# Minibinder replacements against a PepSY domain-containing protein

The starting design was a 66-residue minibinder that rested its N-terminal loop and first and third helices against the target, a PepSY domain-containing protein from Alphaproteobacteria. All structures and outcomes here were computed, not measured.

Target: MSMKILTVSVAATIAISGAAIADDDRYPTSTELAAIEQVLTENGYVSWEEVEFDDGLWEVDDARDATRAEFDIKINPDTYEIVSTVRED

Starting design: QPSPYGPISSLYLMMLGRMIRKQDPEEGKAFLATVAAYKEDEDNDELSDTLYNYAYRAEKRAAAAQ

Predicted starting complex, target first:
């Protein structure tokens, strides 16, 4: 009894230039920004500069808490947990 | 001088306003008036300072209640 493995190629689009999309900086969509803002607000950040997607993370520059201390913050785009907080003085 | 850190989050101000009004309705009224003025002139350092002072006091009260 021979087993036959049916190789079905469902290759839809292979030559899509995703490299430029995957590695480029981009801004969040309105849905993503709302989630980012909620995480920042829940963690006590009052204001921040631009939010960009870079190196696989949401990067938030110059976030200020209520004491006006300044932080650079990175957020996991899948879990929306803060994974890096670096104080800038 | 303009703020280098962007405008205060509207979501933060909404949360803060609910907290303040629950604690003191008259202070909540003053806070909302300050927010309205700030929204017309978001580069105004005096207004942003006032809102940051509200934020600081509210967070200290919350921390003390924990």
């Amino acid at each position: 009894m021979s087993m036959k493995i049916l190789t079905v190629s469902v290759a839809a689009t292979i030559a899509i230039s995703g490299a430029a999309i995957a590695d480029d900086d981009r801004y969040p969509t309105s849905t993503e920004l709302a989630a980012i803002e909620q995480v920042l607000t829940e963690n006590g950040y009052v204001s921040w500069e631009e939010v960009e997607f870079d190196d696989g993370l949401w990067e938030v520059d110059d976030a200020r808490d209520a004491t006006r201390a300044e932080f650079d913050i990175k957020i996991n785009p899948d879990t929306y947990e803060i994974v890096s907080t670096v104080r800038e003085d | 001088q303009p703020s280098p850190y962007g405008p205060i989050s509207s979501l933060y101000l909404m949360m803060l306003g609910r907290m303040i009004r629950k604690q003191d309705p008259e202070e909540g009224k003053a806070f909302l008036a300050t927010v309205a003025a700030y929204k017309e002139d978001e580069d105004n350092d005096e207004l942003s300072d006032t809102l940051y002072n509200y934020a600081y006091r509210a967070e200290k009260r919350a921390a003390a209640a924990q």

The binder's loop made backbone hydrogen bonds to target V46 and E49. Helix 1 lay against the target helix bearing E37 and T41, while helix 3 covered target V46 and the stretch from A66 to R68. Each candidate carried binder replacements made on the running best, initially the starting design, and was compared with it.

1. I8L+Y52F. Binder I8, in the loop, and Y52, in helix 3, both touched target V46. Y52 also met target A66 and R68 and hydrogen-bonded to S47. Binding-wise, the variant was predicted to be greatly impaired. It had no reliable pose, so contacts could not explain the cost of these conservative replacements.

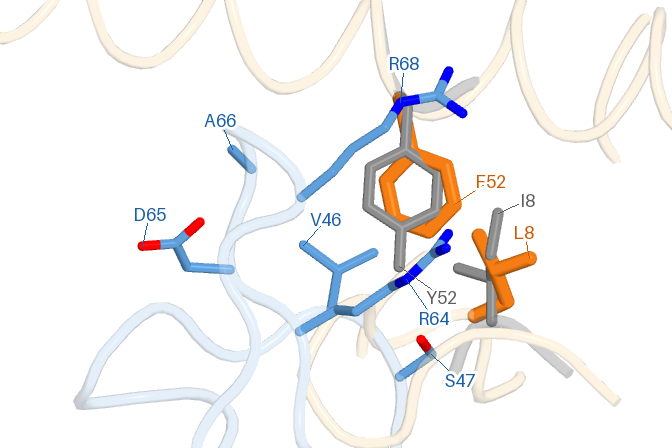
Y52F and I8L are overlaid on the earlier pose near target V46, S47 and R68, with old side chains gray, new ones orange and target residues blue. Each close-up shows one of several predicted models, with close polar atoms joined by dashes; some don't hold up in repeat predictions, and the text doesn't count them.

2. P4L+I8R+Y12H+D49M. Binder P4 grazed target E49 and R64, and I8 touched V46. Binder Y12, in helix 1, lay against target T41, Y45 and V46, while D49, in helix 3, formed a salt bridge with R68. As modeled, the combination appeared to impair binding severely. Its placement was uncertain, plausibly because both nonpolar packing and a charge pair were disrupted.

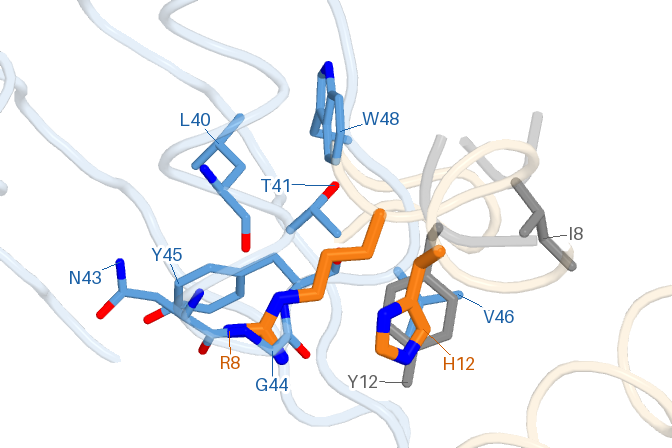
Y12H and I8R are overlaid on the earlier pose near target T41, Y45 and V46.

3. Y12E+D49H. These replaced the binder's ring over target T41, Y45 and V46 and its partner for target R68. A large predicted impairment followed, with no dependable pose. A carboxylate probably suited the ring's partly nonpolar site poorly, though losing the salt bridge could also have mattered.

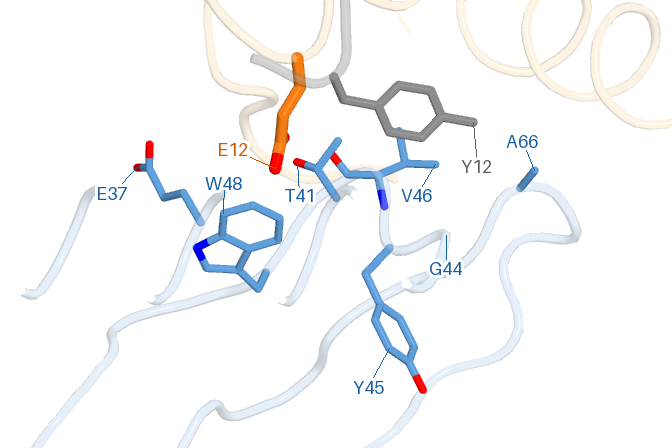
Y12E is overlaid on the earlier pose near target T41, Y45 and V46.

4. S10P+G28A. Neither binder S10, at the start of helix 1, nor G28, in helix 2, touched the target consistently. Predicted binding improved, and this became the running best. Binder P10 brushed target E37, and the Y5 backbone gained a hydrogen bond to target S47. Proline suits a helix's first turn and alanine favors helices more than glycine does, so either may have steadied the fold.

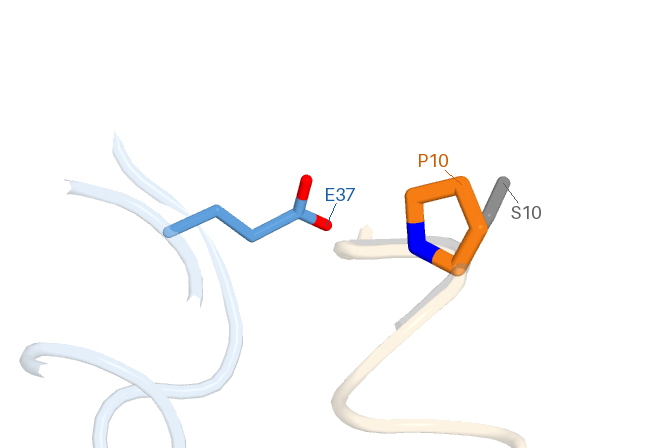
S10P is shown beside target E37.

5. Y5Q+Y12F. Binder Y5, in the loop, leaned on target R64 and hydrogen-bonded to S47 and R68, while Y12 covered target T41 and V46. In the model, the pair appeared to impair binding. Binder F12 kept that packing, and Q5 bonded to target S47 and the D62 backbone. However, binder S9 and L11 lost hydrogen bonds to target E37, as did N53 to target R68, which may have outweighed the gains.

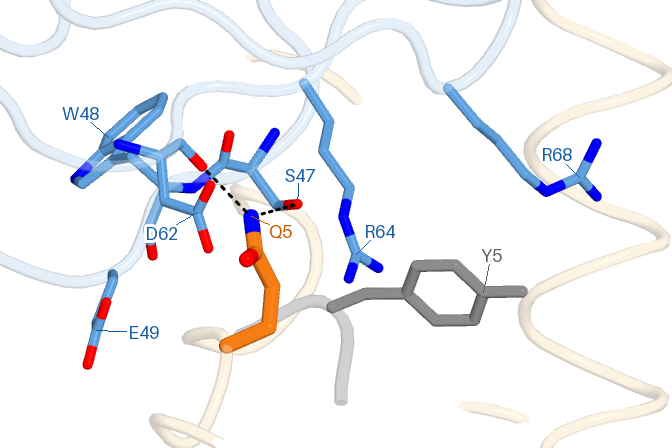
Y5Q is shown among target S47, W48, D62 and R64.

6. P4I+S9G+L11K+M15I. Binder P4 sat at the interface's edge, and loop residue S9 bonded to target E37 and V46. In helix 1, L11 lay against target E37, Q38 and T41, and M15 against T41. The computed result was a steep loss of binding, without a settled pose. Glycine may have loosened the loop, or lysine may have packed less well than leucine despite the nearby acid.

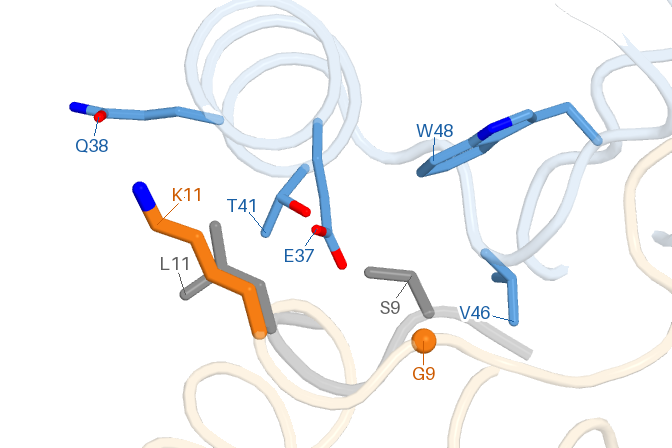
L11K and S9G are overlaid on the earlier pose near target E37, T41 and V46.

7. Y5E+A55M. Binder Y5 contacted target S47, R64 and R68, and A55, in helix 3, just reached target A66. Predicted binding was much worse, and the binder could not be placed reliably. Opposite charge alone perhaps could not replace a ring against arginine, or methionine was too bulky.

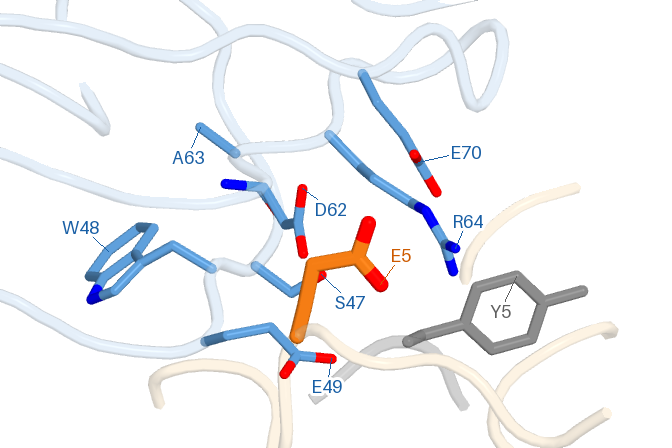
Y5E is overlaid on the earlier pose near target S47, E49 and R64.

8. P4K+L11F+T34L+N53D. Binder P4 skimmed target E49 and R64, L11 spanned target E37, Q38 and T41, and N53, in helix 3, bonded to target R68. Binder T34, in helix 2, had no lasting contact. The set appeared to weaken modeled binding. Binder D53 formed a salt bridge with target R68 and the K4 backbone bonded to R64, but F11 packed only against target E37. Poorer fit there, with hydrogen bonds lost from binder Y5 and S9, may have outweighed those additions.

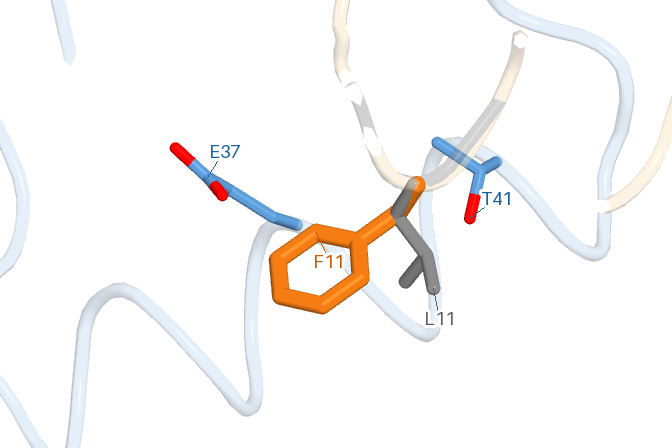
L11F is shown near target E37 and T41, with the old binder overlaid on the new pose.

9. S9W+A55I. Binder S9 nestled among target E37, V46 and W48, and A55 lightly touched target A66. The predicted consequence was severe impairment. No trustworthy pose emerged, suggesting that one or both sites lacked room for a large side chain.

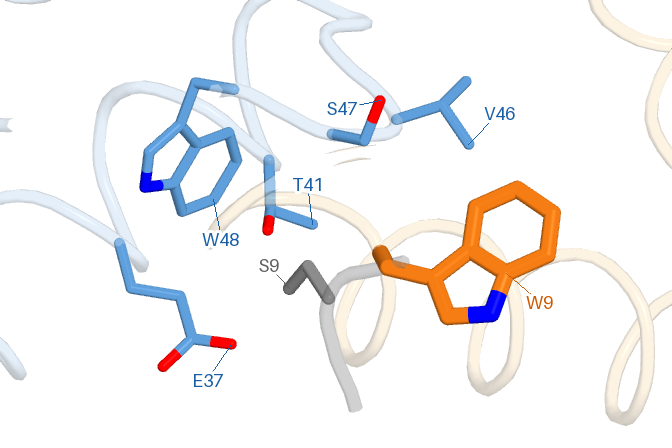
S9W is overlaid on the earlier pose near target E37, V46 and W48.

10. P10H+L11E. Binder P10 grazed target E37, while L11 bonded to it through the backbone and packed along the target helix. The variant was predicted to bind less well. Binder H10 made no steady contact, E11 only brushed target E37 and T41, and S9 lost its bond to E37. Charge repulsion and lost leucine packing were plausible causes, as was removing the proline.

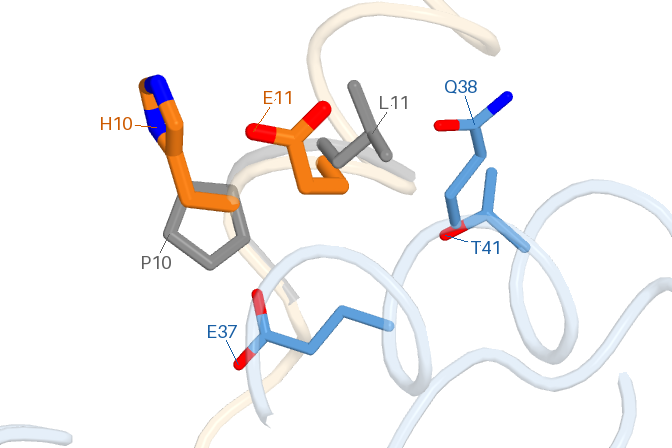
L11E and P10H are shown near target E37, Q38 and T41.

11. P4K+M15R+Y52F+E59N. Binder P4 skimmed target E49 and R64, M15 touched target T41, and E59, in helix 3, touched target A66. Binder Y52 sat among target V46, R64, A66 and R68 and bonded to S47. As modeled, the combination appeared to enhance binding, and it became the running best. Binder R15 formed a salt bridge with target E42, F52 kept the ring's packing without the hydrogen bond, and Y12 added contact with target G44. Binder K4 and N59 made only glancing contacts. The new charge pair was a likely contributor, though no replacement was tested alone.

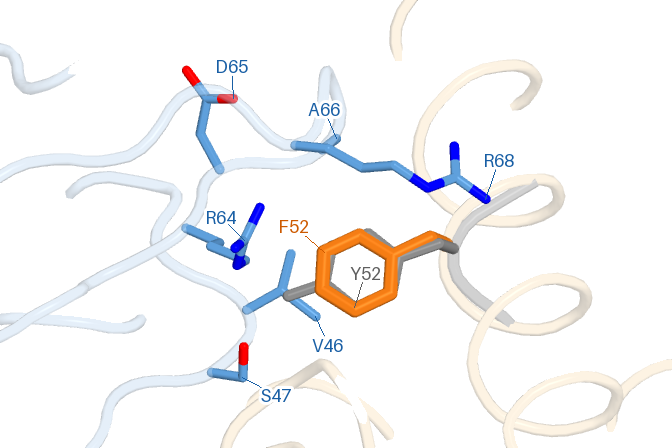
Y52F is shown among target V46, S47, R64, A66 and R68.

12. F52E+A55M. Binder F52 filled the space between target V46, R64, A66 and R68, and A55 now rested against A66. A sharp fall in predicted binding followed, leaving the pose unresolved. Despite its arginines, this site probably needed a nonpolar ring, although crowding by methionine was also possible.

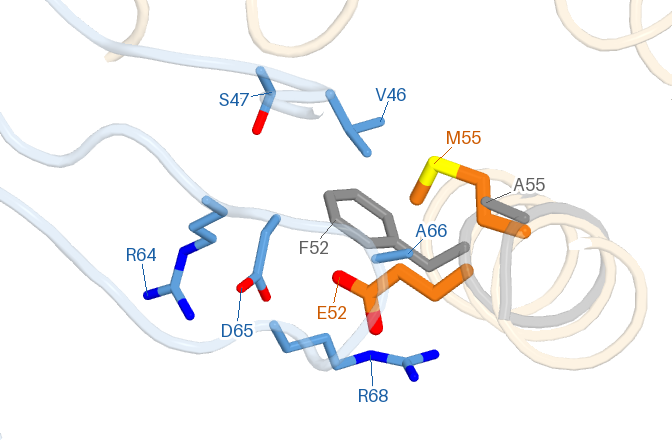
F52E and A55M are overlaid on the earlier pose near target V46, R64, A66 and R68.

13. G6N+F52I. The backbone of binder G6, in the loop, bonded to target E49, and F52 lay between target V46 and the arginines. Computed binding was greatly impaired, with no credible placement. The loop may have needed glycine's backbone freedom, or branched isoleucine could not stand in for a flat ring.

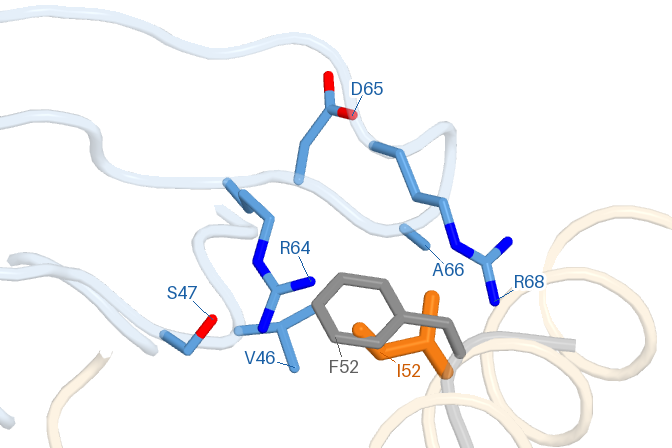
F52I is shown near target V46, R64, A66 and R68.

14. Y5D+L11M+Y12Q+D49A. Binder Y5 and D49 both held target R68, L11 lay along the target helix, and Y12 covered target T41 and G44 to V46. The set appeared to damage modeled binding heavily. No pose was reliable, probably because two rings and a salt bridge went at once.

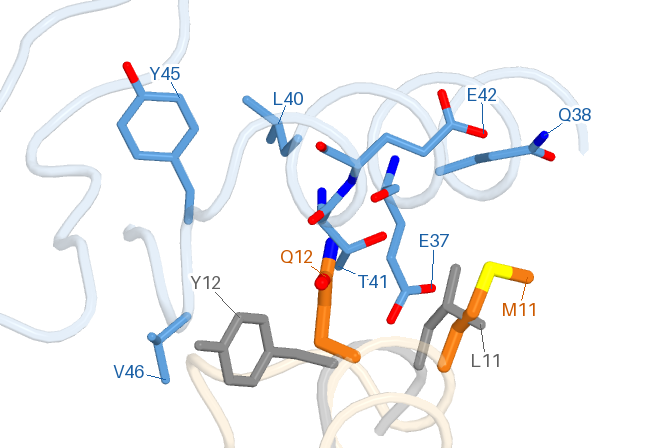
Y12Q and L11M are overlaid on the earlier pose near target E37, T41 and V46.

15. Y5I+A55V. Binder Y5 lay against target R64 and R68, hydrogen-bonding to the latter, and A55 touched target A66. The prediction was a large impairment, with an uncertain pose. Isoleucine offered neither a ring nor a hydroxyl, which may have mattered, and even valine may have been too large at position 55.

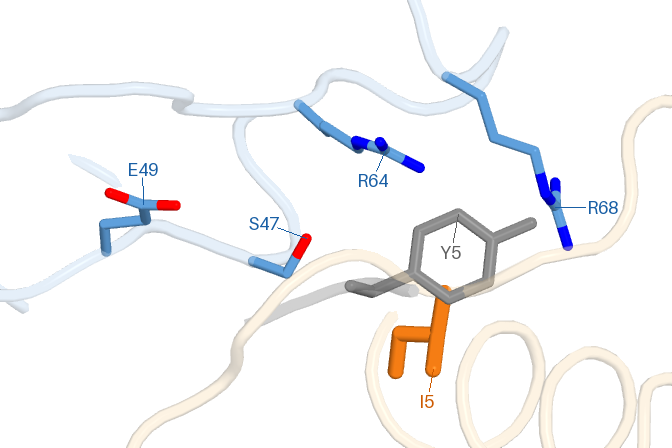
Y5I is shown near target S47, E49, R64 and R68.

16. P7R+Y12F. Binder P7, in the loop, skimmed target V46, S47 and W48, while Y12 covered target T41, G44, Y45 and V46. Predicted binding was far poorer. Binder R7 made a backbone bond with target W48, but F12 reached only target T41 and V46, and R15 lost its salt bridge to target E42. Losing either the hydroxyl or proline's rigidity may have altered how helix 1 sat.

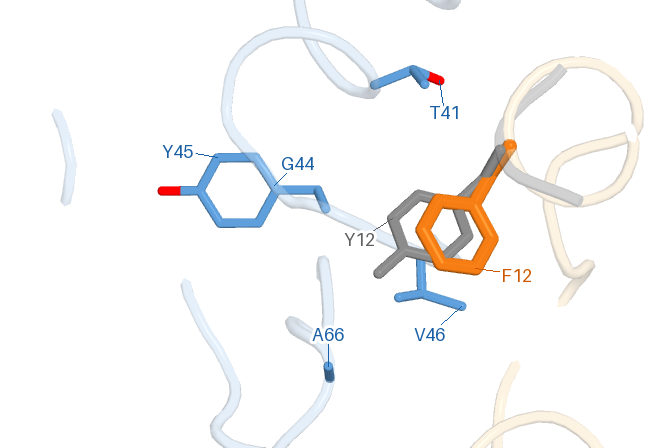
Y12F is shown beside target T41, G44, Y45 and V46.

17. S9H+L11Y+D49E+F52D. Binder S9 and L11 both bonded to target E37, D49 paired with target R68, and F52 packed beside that arginine. In the model, these appeared to impair binding greatly, and no clear pose remained. Added bulk near target E37 and a charge in place of the ring were both plausible causes.

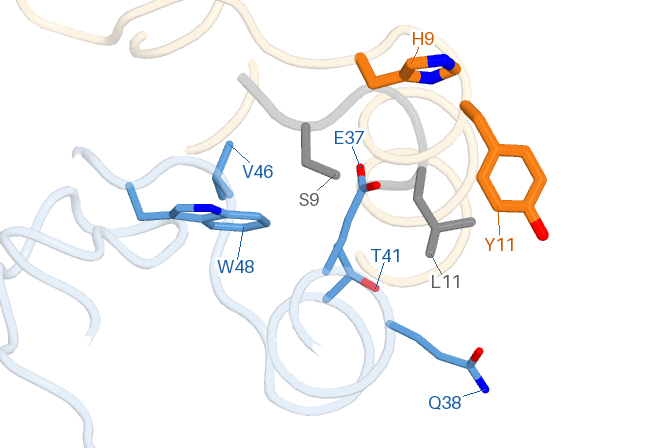
L11Y and S9H are overlaid on the earlier pose near target E37, T41 and W48.

18. Q1P+K22E+K29L+N59Q. Binder Q1 (loop), K22 (helix 1) and K29 (helix 2) had no steady target contact, and N59 grazed target A66. A large predicted loss of binding followed. The pose shifted, bringing binder Q59 against target T41 and V46, while Y5, G6 and I8 lost contacts. Why such peripheral replacements moved the binder was unclear.

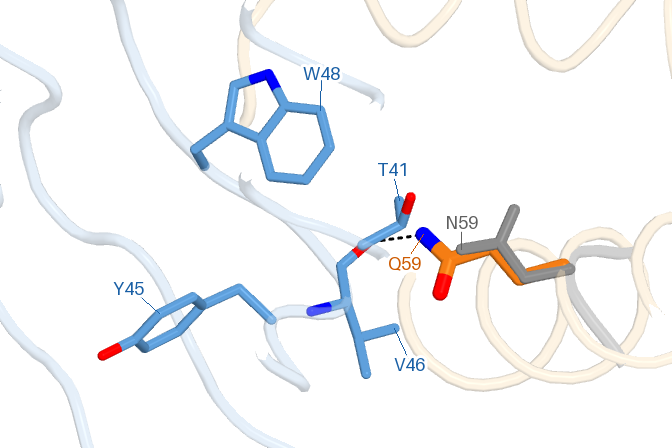
N59Q is shown near target T41 and V46, with the old binder overlaid on the new pose.

Candidate 11 was the best overall. It carried P4K+S10P+M15R+G28A+Y52F+E59N, had a confidently modeled interface, and was predicted to bind far better than the starting design.

Final design: QPSKYGPISPLYLMRLGRMIRKQDPEEAKAFLATVAAYKEDEDNDELSDTLFNYAYRANKRAAAAQ

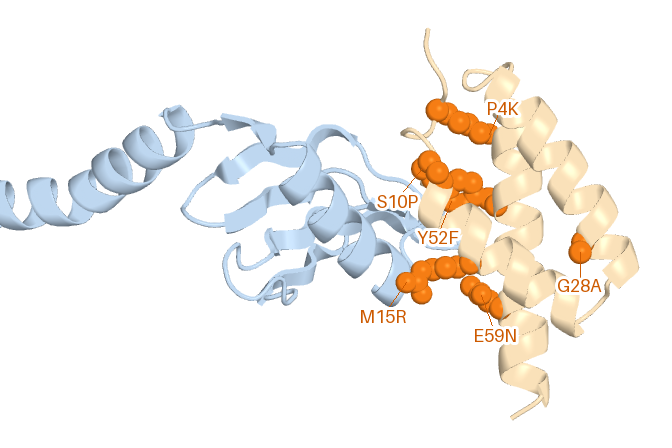
The final complex is shown with the target pale blue, the binder pale orange and side chains differing from the start as orange spheres.

The predictions favored three aromatic binder residues: Y5 against target R64 and R68, Y12 over target T41 and G44 to V46, and F52 among target V46, R64, A66 and R68. The hydroxyl was dispensable at position 52, whereas both candidates with Y12F fared worse. Around these rings, they favored glycine at 6 and serine at 9 for close backbone bonding, isoleucine at 8 on target V46, leucine at 11 along the target helix, and a small alanine at 55 against target A66. Charges suited sites with a direct partner, as in binder R15 with target E42 and binder D49 with target R68, and binder P10 and A28 may have supported the fold. The predictions disfavored acids in place of the rings or L11, and extra bulk at 9, 11 or 55. Because every candidate combined replacements, each single-position preference remained an inference.